The target is the T9SS type A sorting domain-containing protein of Myroides sp. WP-1.

Target sequence: MCLAYDLSGNYIGLKNCDAPLSSRSFAMDQFEADSDEEPTRELTLEEMKDFIKVYPNPTDGIFNVVFEEEIHGKIYKVEVFNPNGGLIRSKDLLPGESSTTFNISGYPVGIYILKFTLYTSDFININLIKK

Starting antibody Fv, with each chain numbered sequentially: VH: DVQLQESGPSLVKPSQTLSLTCSVTGDSVSRGPWSWIRKFPGNRLEYMGYVNDEGDAYYNPSLKSRISITRDTSKNQYYLDLNSVTTEDTATYYCANFLLQYWGQGTLVTVSA VL: DIVLTQSPATLSVTPGNSVSLSCRASQSVLKLLHWYQQKSHESPRLLIKYATIRASGIPSRFSGSGSGTDFTLSINSVETEDFGMYFCQQFYSSVFTFGGGTKLEIK

In silico complex, binder last:
Amino acid sequence: MCLAYDLSGNYIGLKNCDAPLSSRSFAMDQFEADSDEEPTRELTLEEMKDFIKVYPNPTDGIFNVVFEEEIHGKIYKVEVFNPNGGLIRSKDLLPGESSTTFNISGYPVGIYILKFTLYTSDFININLIKK
Amino acid sequence: DVQLQESGPSLVKPSQTLSLTCSVTGDSVSRGPWSWIRKFPGNRLEYMGYVNDEGDAYYNPSLKSRISITRDTSKNQYYLDLNSVTTEDTATYYCANFLLQYWGQGTLVTVSA
Amino acid sequence: DIVLTQSPATLSVTPGNSVSLSCRASQSVLKLLHWYQQKSHESPRLLIKYATIRASGIPSRFSGSGSGTDFTLSINSVETEDFGMYFCQQFYSSVFTFGGGTKLEIK
Repeated sequence: MCLAYDLSGNYIGLKNCDAPLSSRSFAMDQFEADSDEEPTRELTLEEMKDFIKVYPNPTDGIFNVVFEEEIHGKIYKVEVFNPNGGLIRSKDLLPGESSTTFNISGYPVGIYILKFTLYTSDFININLIKK
Repeated sequence: DVQLQESGPSLVKPSQTLSLTCSVTGDSVSRGPWSWIRKFPGNRLEYMGYVNDEGDAYYNPSLKSRISITRDTSKNQYYLDLNSVTTEDTATYYCANFLLQYWGQGTLVTVSA
Repeated sequence: DIVLTQSPATLSVTPGNSVSLSCRASQSVLKLLHWYQQKSHESPRLLIKYATIRASGIPSRFSGSGSGTDFTLSINSVETEDFGMYFCQQFYSSVFTFGGGTKLEIK
């Protein structure tokens, strides 16, 4: 149920898809049940990270961020930080947006941090290697 | 847990500005976008707009020239101002988080001469 | 604006029976659709988020299905506390819109 993809250095992280309680209930436990389409529940931050694809990574400066279906509508903002912690790019996302592109070609080589802020104010970091 | 509470006058005269406050507890107004919604008599709901984590506001085009949404992060509050009201603005007004998962109790505002 | 059309406008049901409520969008909203219940004099209560995910504390007799333009809220074995208004709401576009509602009432 939890899909993880390796795109250009995205983690195939994995996940604890704690299905909220799918239909394995009995007698007094069938609250989980369901009808199913597979049981649908909240993803953890670690599980959500698996559905953010950043490529190419390493990059020469231009890279794409793609959000897979499982996390559509959950990411509010993407920010790029340089190795010294300075913010160099920021984009707000509408719930219906499933991808965006960045260009940091003019910036020094190093490890940059992509910070994905959710509408819940939680965040996910992904490292980006700039050559 | 996030809680939201609307406050403000229940009666406003035509042509005046309707001003409401949303007090937020359990989260910070500075952390994300926060919404205003209204429900007209007859059960029609209308999304009015939001203020984002940087203080910028985004408005339903139907209200753009009349609406202002602002915030005060030191009081953990955000605000709705709707100017030049008419009787058609009579509604129950709600504040909520951006994706409308947590709602205030609602406050009825009547616009009447 | 994305128009959400809910049907039927009113649904009369005997407690214990099951019902399905429809919401149709004028264009695809993916799964970016919520379902709410609203009883008299209360604020809306989130039932189903992202078309299919039950919100915290919502009984398992409520379920949601669909994606794109056609969405269904199902209530299995309706209970007396379930009577009231039900709304769908899309958040795909920047102008969130709501359906006109379905009133669920006792038969």

Every structure here, and every gain, loss or lack of change in binding, is computed rather than measured.

Can you tell me whether light p.Tyr50Lys improves the predicted affinity for the target?

Result: No, predicted affinity drops sharply. In CDR-L2, light Tyr50 hydrogen-bonds to the backbone of target Gly73 and lies against Gly73 and Lys74. The variant cannot be placed reliably. Lysine probably suffers from lacking the ring and bringing positive charge near target Lys74.

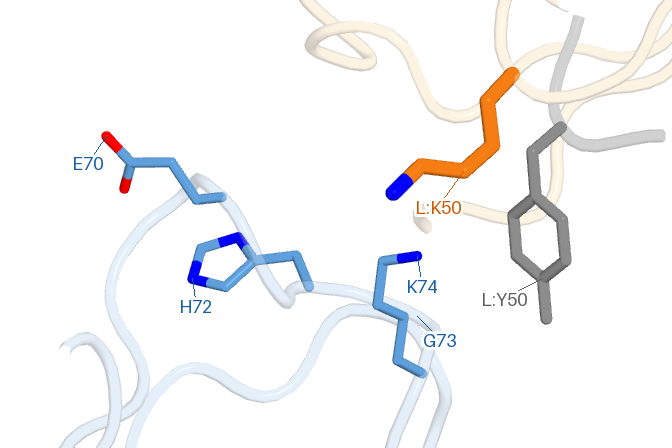
Light p.Tyr50Lys near target Gly73 and Lys74, with the old side chain gray, the new one orange and target residues blue. Throughout, dashed lines are the polar contacts of just the one model drawn; the text goes by what most predictions agree on, which may be fewer bonds.

If light p.Ile53Val is made, would you expect a stronger or weaker binder?

Result: Neither; predicted binding is comparable. Light Ile53, in CDR-L2, rests against target Thr40 and Arg41. The pose shifts and the shorter valine keeps only Thr40, suggesting that the Arg41 contact contributes little. Isoleucine stays.

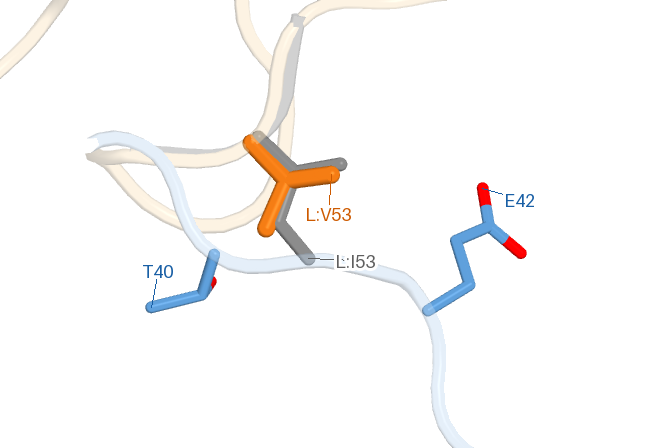
Light p.Ile53Val beside target Thr40 and Glu42, with the old binder superposed on the new pose.

Does the heavy p.Gly32Arg variant retain, exceed or fall short of the parent sequence's predicted binding?

Result: It exceeds it in the model. Heavy Gly32, in CDR-H1, has no side chain and no consistent target contact. Arginine hydrogen-bonds to target Ser121 and the backbone of Tyr119, apparently reaching unused surface. This variant becomes the parent sequence.

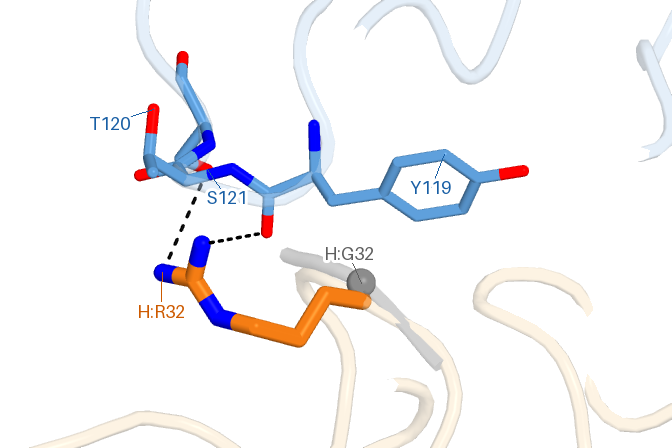
Heavy p.Gly32Arg with target Tyr119, Thr120 and Ser121.

Which better describes the variant with heavy p.Phe98Met and p.Leu99Lys: stronger than the parent sequence, or weaker?

Result: Much weaker, by prediction. In CDR-H3, heavy Phe98 meets target Pro95 and Tyr119, and heavy Leu99 also meets Tyr119. The variant has no dependable binding pose. Removing a ring and adding charge plausibly spoils this hydrophobic patch, though neither substitution can be blamed individually.

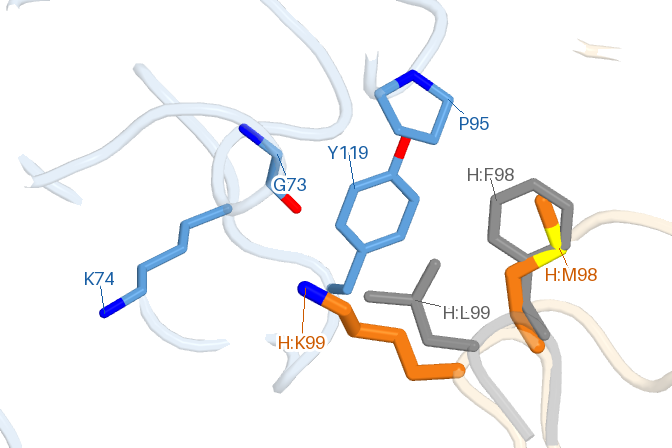
Heavy p.Phe98Met and p.Leu99Lys, overlaid on the earlier pose, near target Pro95 and Tyr119.

Might the variant with light p.Thr52Ser and p.Ile53Thr be expected to bind more poorly?

Result: No; predicted binding is similar. Light Thr52 only grazes target Thr40, while light Ile53 sits against it. Both replacements brush target Pro39 and Thr40, and light Thr53 also brushes Glu42. This edge of CDR-L2 seems tolerant of small polar residues. The parent sequence stands.

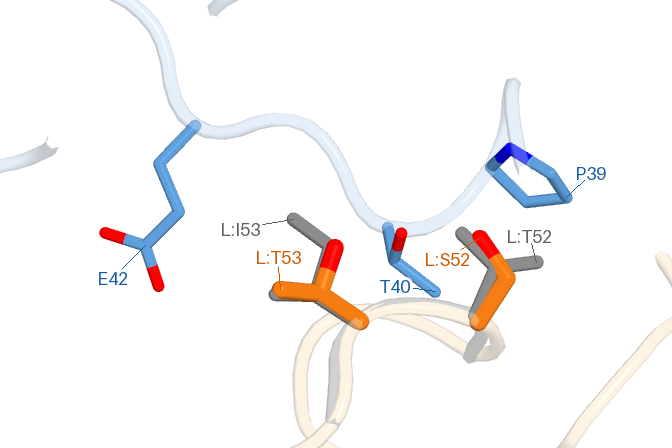
Light p.Thr52Ser and p.Ile53Thr beside target Pro39, Thr40 and Glu42, with the old binder superposed on the new pose.

Would you say that heavy p.Asn52Gly with p.Asp53Ser improves affinity?

Result: No, computed affinity falls steeply. In CDR-H2, heavy Asn52 lightly touches target Tyr76 and Asp92; glycine only skims Asp92. Heavy Asp53 packs against and hydrogen-bonds to target Tyr76 and forms a salt bridge with Lys77, whereas serine hydrogen-bonds to Asp92 instead.

Elsewhere, light Leu32 loses target Gly73. New contacts, from heavy Arg31 to target Tyr76 and from heavy Leu99 and light Phe96 to target Pro95, apparently cannot compensate.

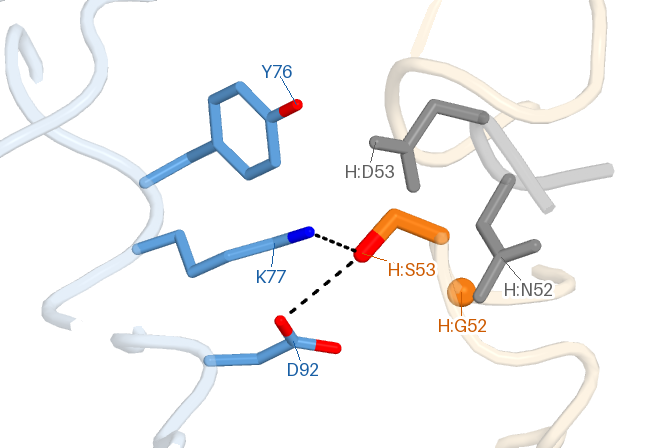
Heavy p.Asn52Gly and p.Asp53Ser with target Tyr76, Lys77 and Asp92.

With light p.Tyr50Glu, would you call the outcome a stronger or weaker binder?

Result: Far weaker in the prediction. No convincing pose emerges to replace the tyrosine's contacts with target Gly73 and Lys74. Since both charges fare badly here, losing the ring and its hydroxyl is a likelier explanation than repulsion alone.

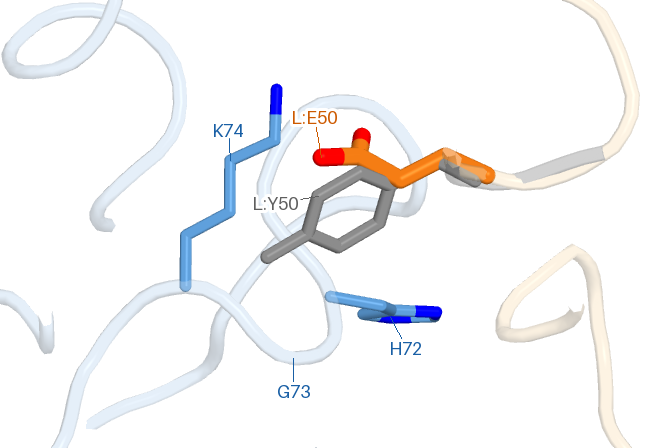
Light p.Tyr50Glu, overlaid on the earlier pose, near target His72, Gly73 and Lys74.

Consider heavy p.Arg32Leu with light p.Ile53Ser: does this variant retain, exceed or fall short of the parent sequence's binding?

Result: It is predicted to exceed it. As the pose shifts, heavy Leu32 trades arginine's hydrogen bonds for packing against target Tyr119 and Ser121. Light Ser53 gives up the isoleucine's contact with target Thr40. Given the earlier tolerance at light 53, leucine is the likelier contributor, but it is not tested alone. Both substitutions are carried forward.

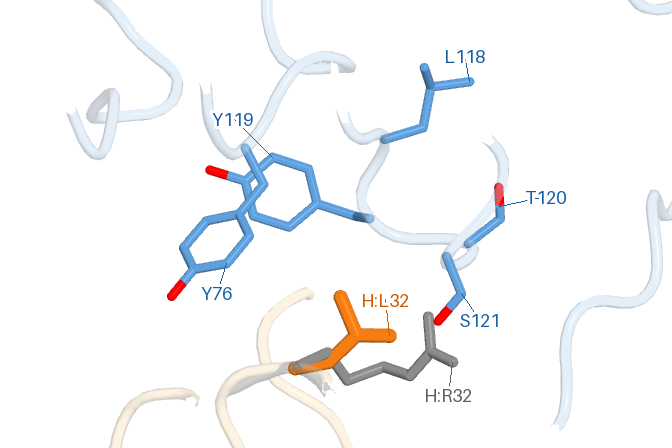
Heavy p.Arg32Leu near target Tyr119 and Ser121, with the old binder superposed on the new pose.

Is the light p.Tyr92Phe variant better described as stronger or weaker than the parent sequence?

Result: Neither; it binds equivalently in the model. In CDR-L3, both residues lie against target Gly96 and form a backbone-to-backbone hydrogen bond with it. Neither interaction needs the hydroxyl, which may explain the tie. Tyrosine stays.

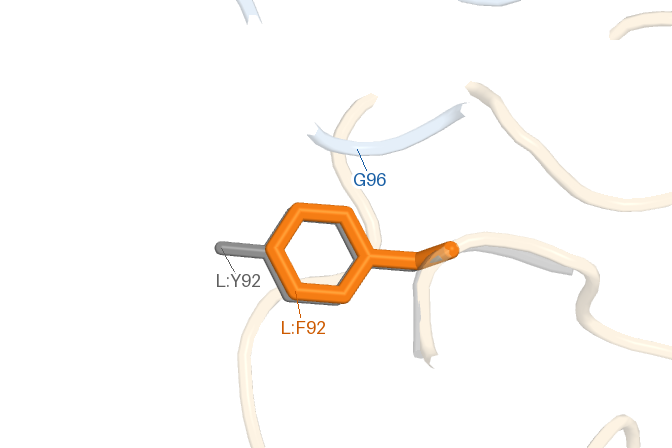
Light p.Tyr92Phe beside target Gly96, with the old binder superposed on the new pose.

Should we expect poorer binding from heavy p.Asp27Glu with light p.Leu30Trp?

Result: No; it is predicted to bind better. Heavy 27, in CDR-H1, only grazes target Ser121 with either side chain. In CDR-L1, light Leu30 contacts target His72, while the broader tryptophan covers His72, Gly96 and Ser98. The pose shifts, and heavy Asp53 gains a backbone hydrogen bond to target Tyr76. The added coverage plausibly helps, although the substitutions are not separated. Both join the parent sequence.

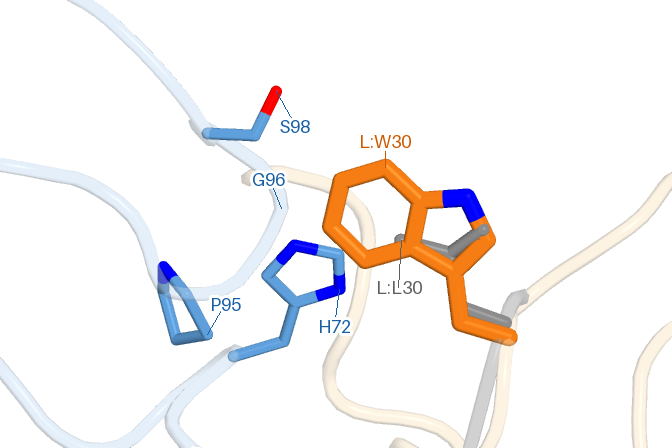
Light p.Leu30Trp with target His72, Pro95, Gly96 and Ser98.

Could you tell me whether heavy p.Glu54Arg with p.Leu99Phe raises affinity?

Result: No, predicted affinity drops greatly. Heavy Glu54, in CDR-H2, forms a salt bridge with target Lys77. Arginine pairs with target Asp92 instead, but puts a like charge near Lys77. Heavy Phe99 keeps leucine's contact with target Tyr119. Heavy Arg31 loses its hydrogen bond to target Ser121, and heavy Asp53 its backbone bond to Tyr76. Charge reversal is a plausible cause, though the bulkier ring may contribute.

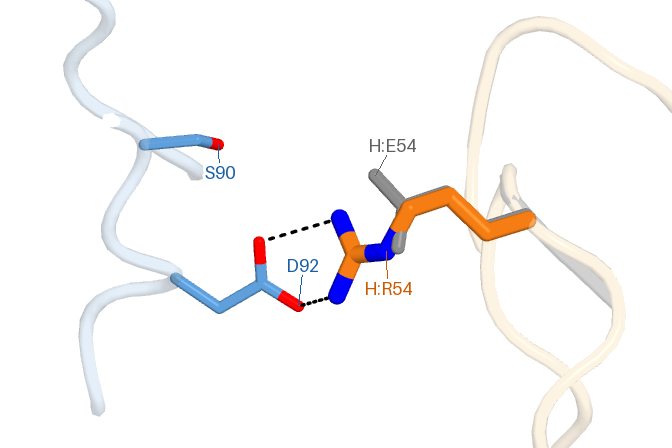
Heavy p.Glu54Arg near target Ser90 and Asp92, with the old binder superposed on the new pose.

If heavy p.Asp53Ser is made alone, is the binder stronger or weaker?

Result: Neither; computed binding is much as before. Serine keeps the packing and hydrogen bonds with target Tyr76, replaces the Lys77 salt bridge with a hydrogen bond, and removes a negative charge near Asp92. In the shifted pose, heavy Ile69 gains a backbone hydrogen bond to target Lys15, while heavy Arg31 loses its bond to target Ser121.

The earlier loss with p.Asn52Gly may therefore reflect the glycine or the combination, although the parent sequence has since changed. Aspartate stays.

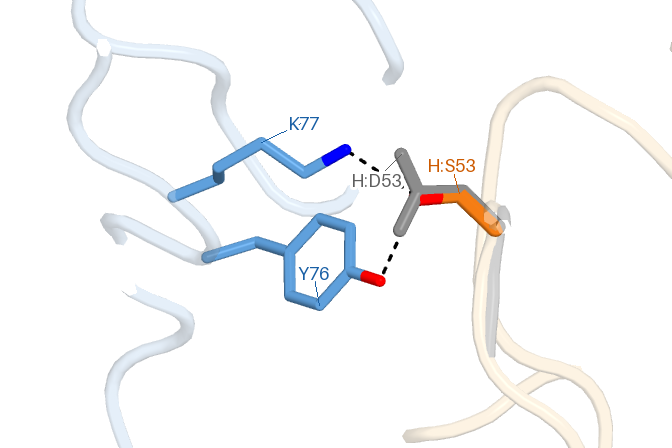
Heavy p.Asp53Ser beside target Tyr76 and Lys77, with the old binder superposed on the new pose.

Does heavy p.Asp53Glu with light p.Tyr50Leu retain, exceed or fall short of the parent sequence's binding?

Result: It falls far short in the prediction, with no trustworthy pose. Glutamate lengthens the side chain facing target Tyr76 and Lys77, while leucine removes the ring and hydroxyl facing target Gly73 and Lys74. The outcome fits the other replacements of light Tyr50, but either substitution could be responsible.

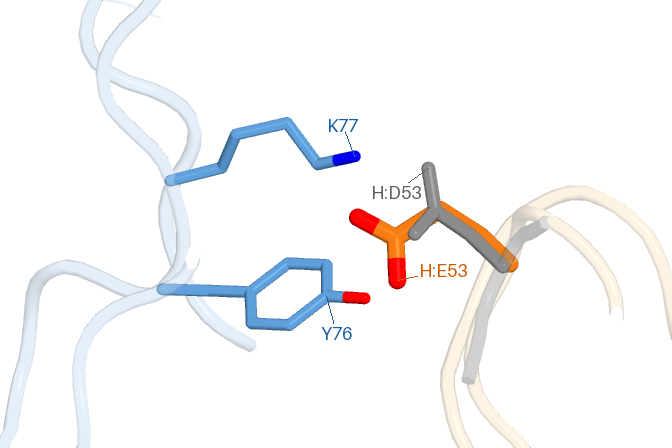
Heavy p.Asp53Glu, overlaid on the earlier pose, near target Tyr76 and Lys77.

Which fits the variant with heavy p.Pro33Phe and p.Asp53Lys: a stronger binder or a weaker one?

Result: A much weaker one, as modelled. Heavy Pro33, in CDR-H1, and heavy Asp53 both nestle against target Tyr76, and the variant cannot be positioned with confidence. Phenylalanine may crowd that ring, and lysine may repel target Lys77; their effects cannot be told apart.

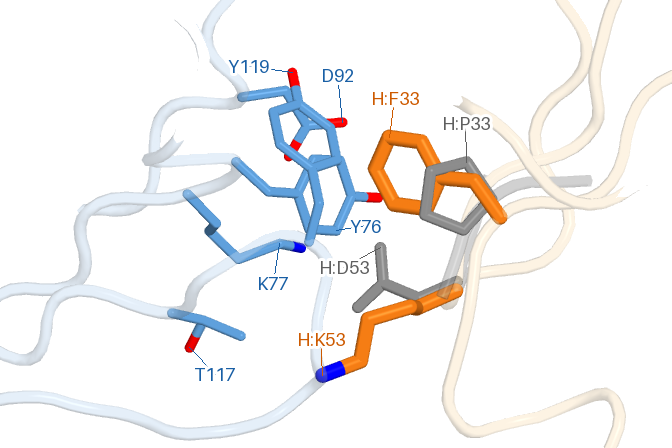
Heavy p.Pro33Phe and p.Asp53Lys, overlaid on the earlier pose, near target Tyr76, Lys77 and Asp92.

Might the heavy p.Leu32Ile variant bind more poorly?

Result: Yes, poorer binding is expected. Leucine contacts target Tyr119 and Ser121, but in the shifted pose isoleucine keeps only Ser121. Branching closer to the backbone probably suits the reach to Tyr119 less well. Leucine stays.

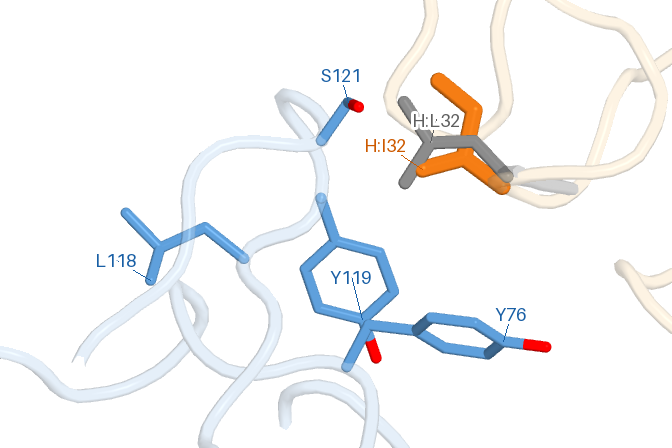
Heavy p.Leu32Ile near target Tyr119 and Ser121, with the old binder superposed on the new pose.

The best design carries heavy p.Asp27Glu and p.Gly32Leu with light p.Leu30Trp and p.Ile53Ser. It has a confidently modelled interface and is predicted to bind far better than the starting antibody.

Final sequence: VH: DVQLQESGPSLVKPSQTLSLTCSVTGESVSRLPWSWIRKFPGNRLEYMGYVNDEGDAYYNPSLKSRISITRDTSKNQYYLDLNSVTTEDTATYYCANFLLQYWGQGTLVTVSA VL: DIVLTQSPATLSVTPGNSVSLSCRASQSVWKLLHWYQQKSHESPRLLIKYATSRASGIPSRFSGSGSGTDFTLSINSVETEDFGMYFCQQFYSSVFTFGGGTKLEIK

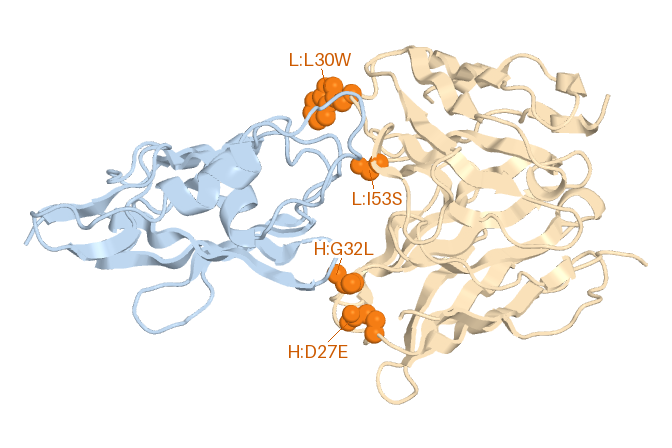
The final complex, with the target pale blue, the binder pale orange and side chains that differ from the start as orange spheres.

So what does this target want? The predictions favor nonpolar and aromatic cover for its loops: light Tyr50 at target Gly73 and Lys74, light Trp30 across His72, Gly96 and Ser98, and heavy Phe98 and Leu99 at the Pro95–Tyr119 patch. Heavy 32 does best reaching target Tyr119, with leucine preferred to isoleucine.

Around target Tyr76 and Lys77, they favor keeping heavy Pro33, heavy Asn52 (which hydrogen-bonds to target Asp92 in the final model), a short hydrogen-bonding aspartate or serine at heavy 53, and acidic heavy Glu54. Light 52 and 53 tolerate smaller residues, and light 92 accepts tyrosine or phenylalanine.

The predictions argue most directly against a charge in place of light Tyr50. From paired substitutions only, they also caution against positive charge facing target Lys77, charge in the CDR-H3 patch and extra bulk beside target Tyr76.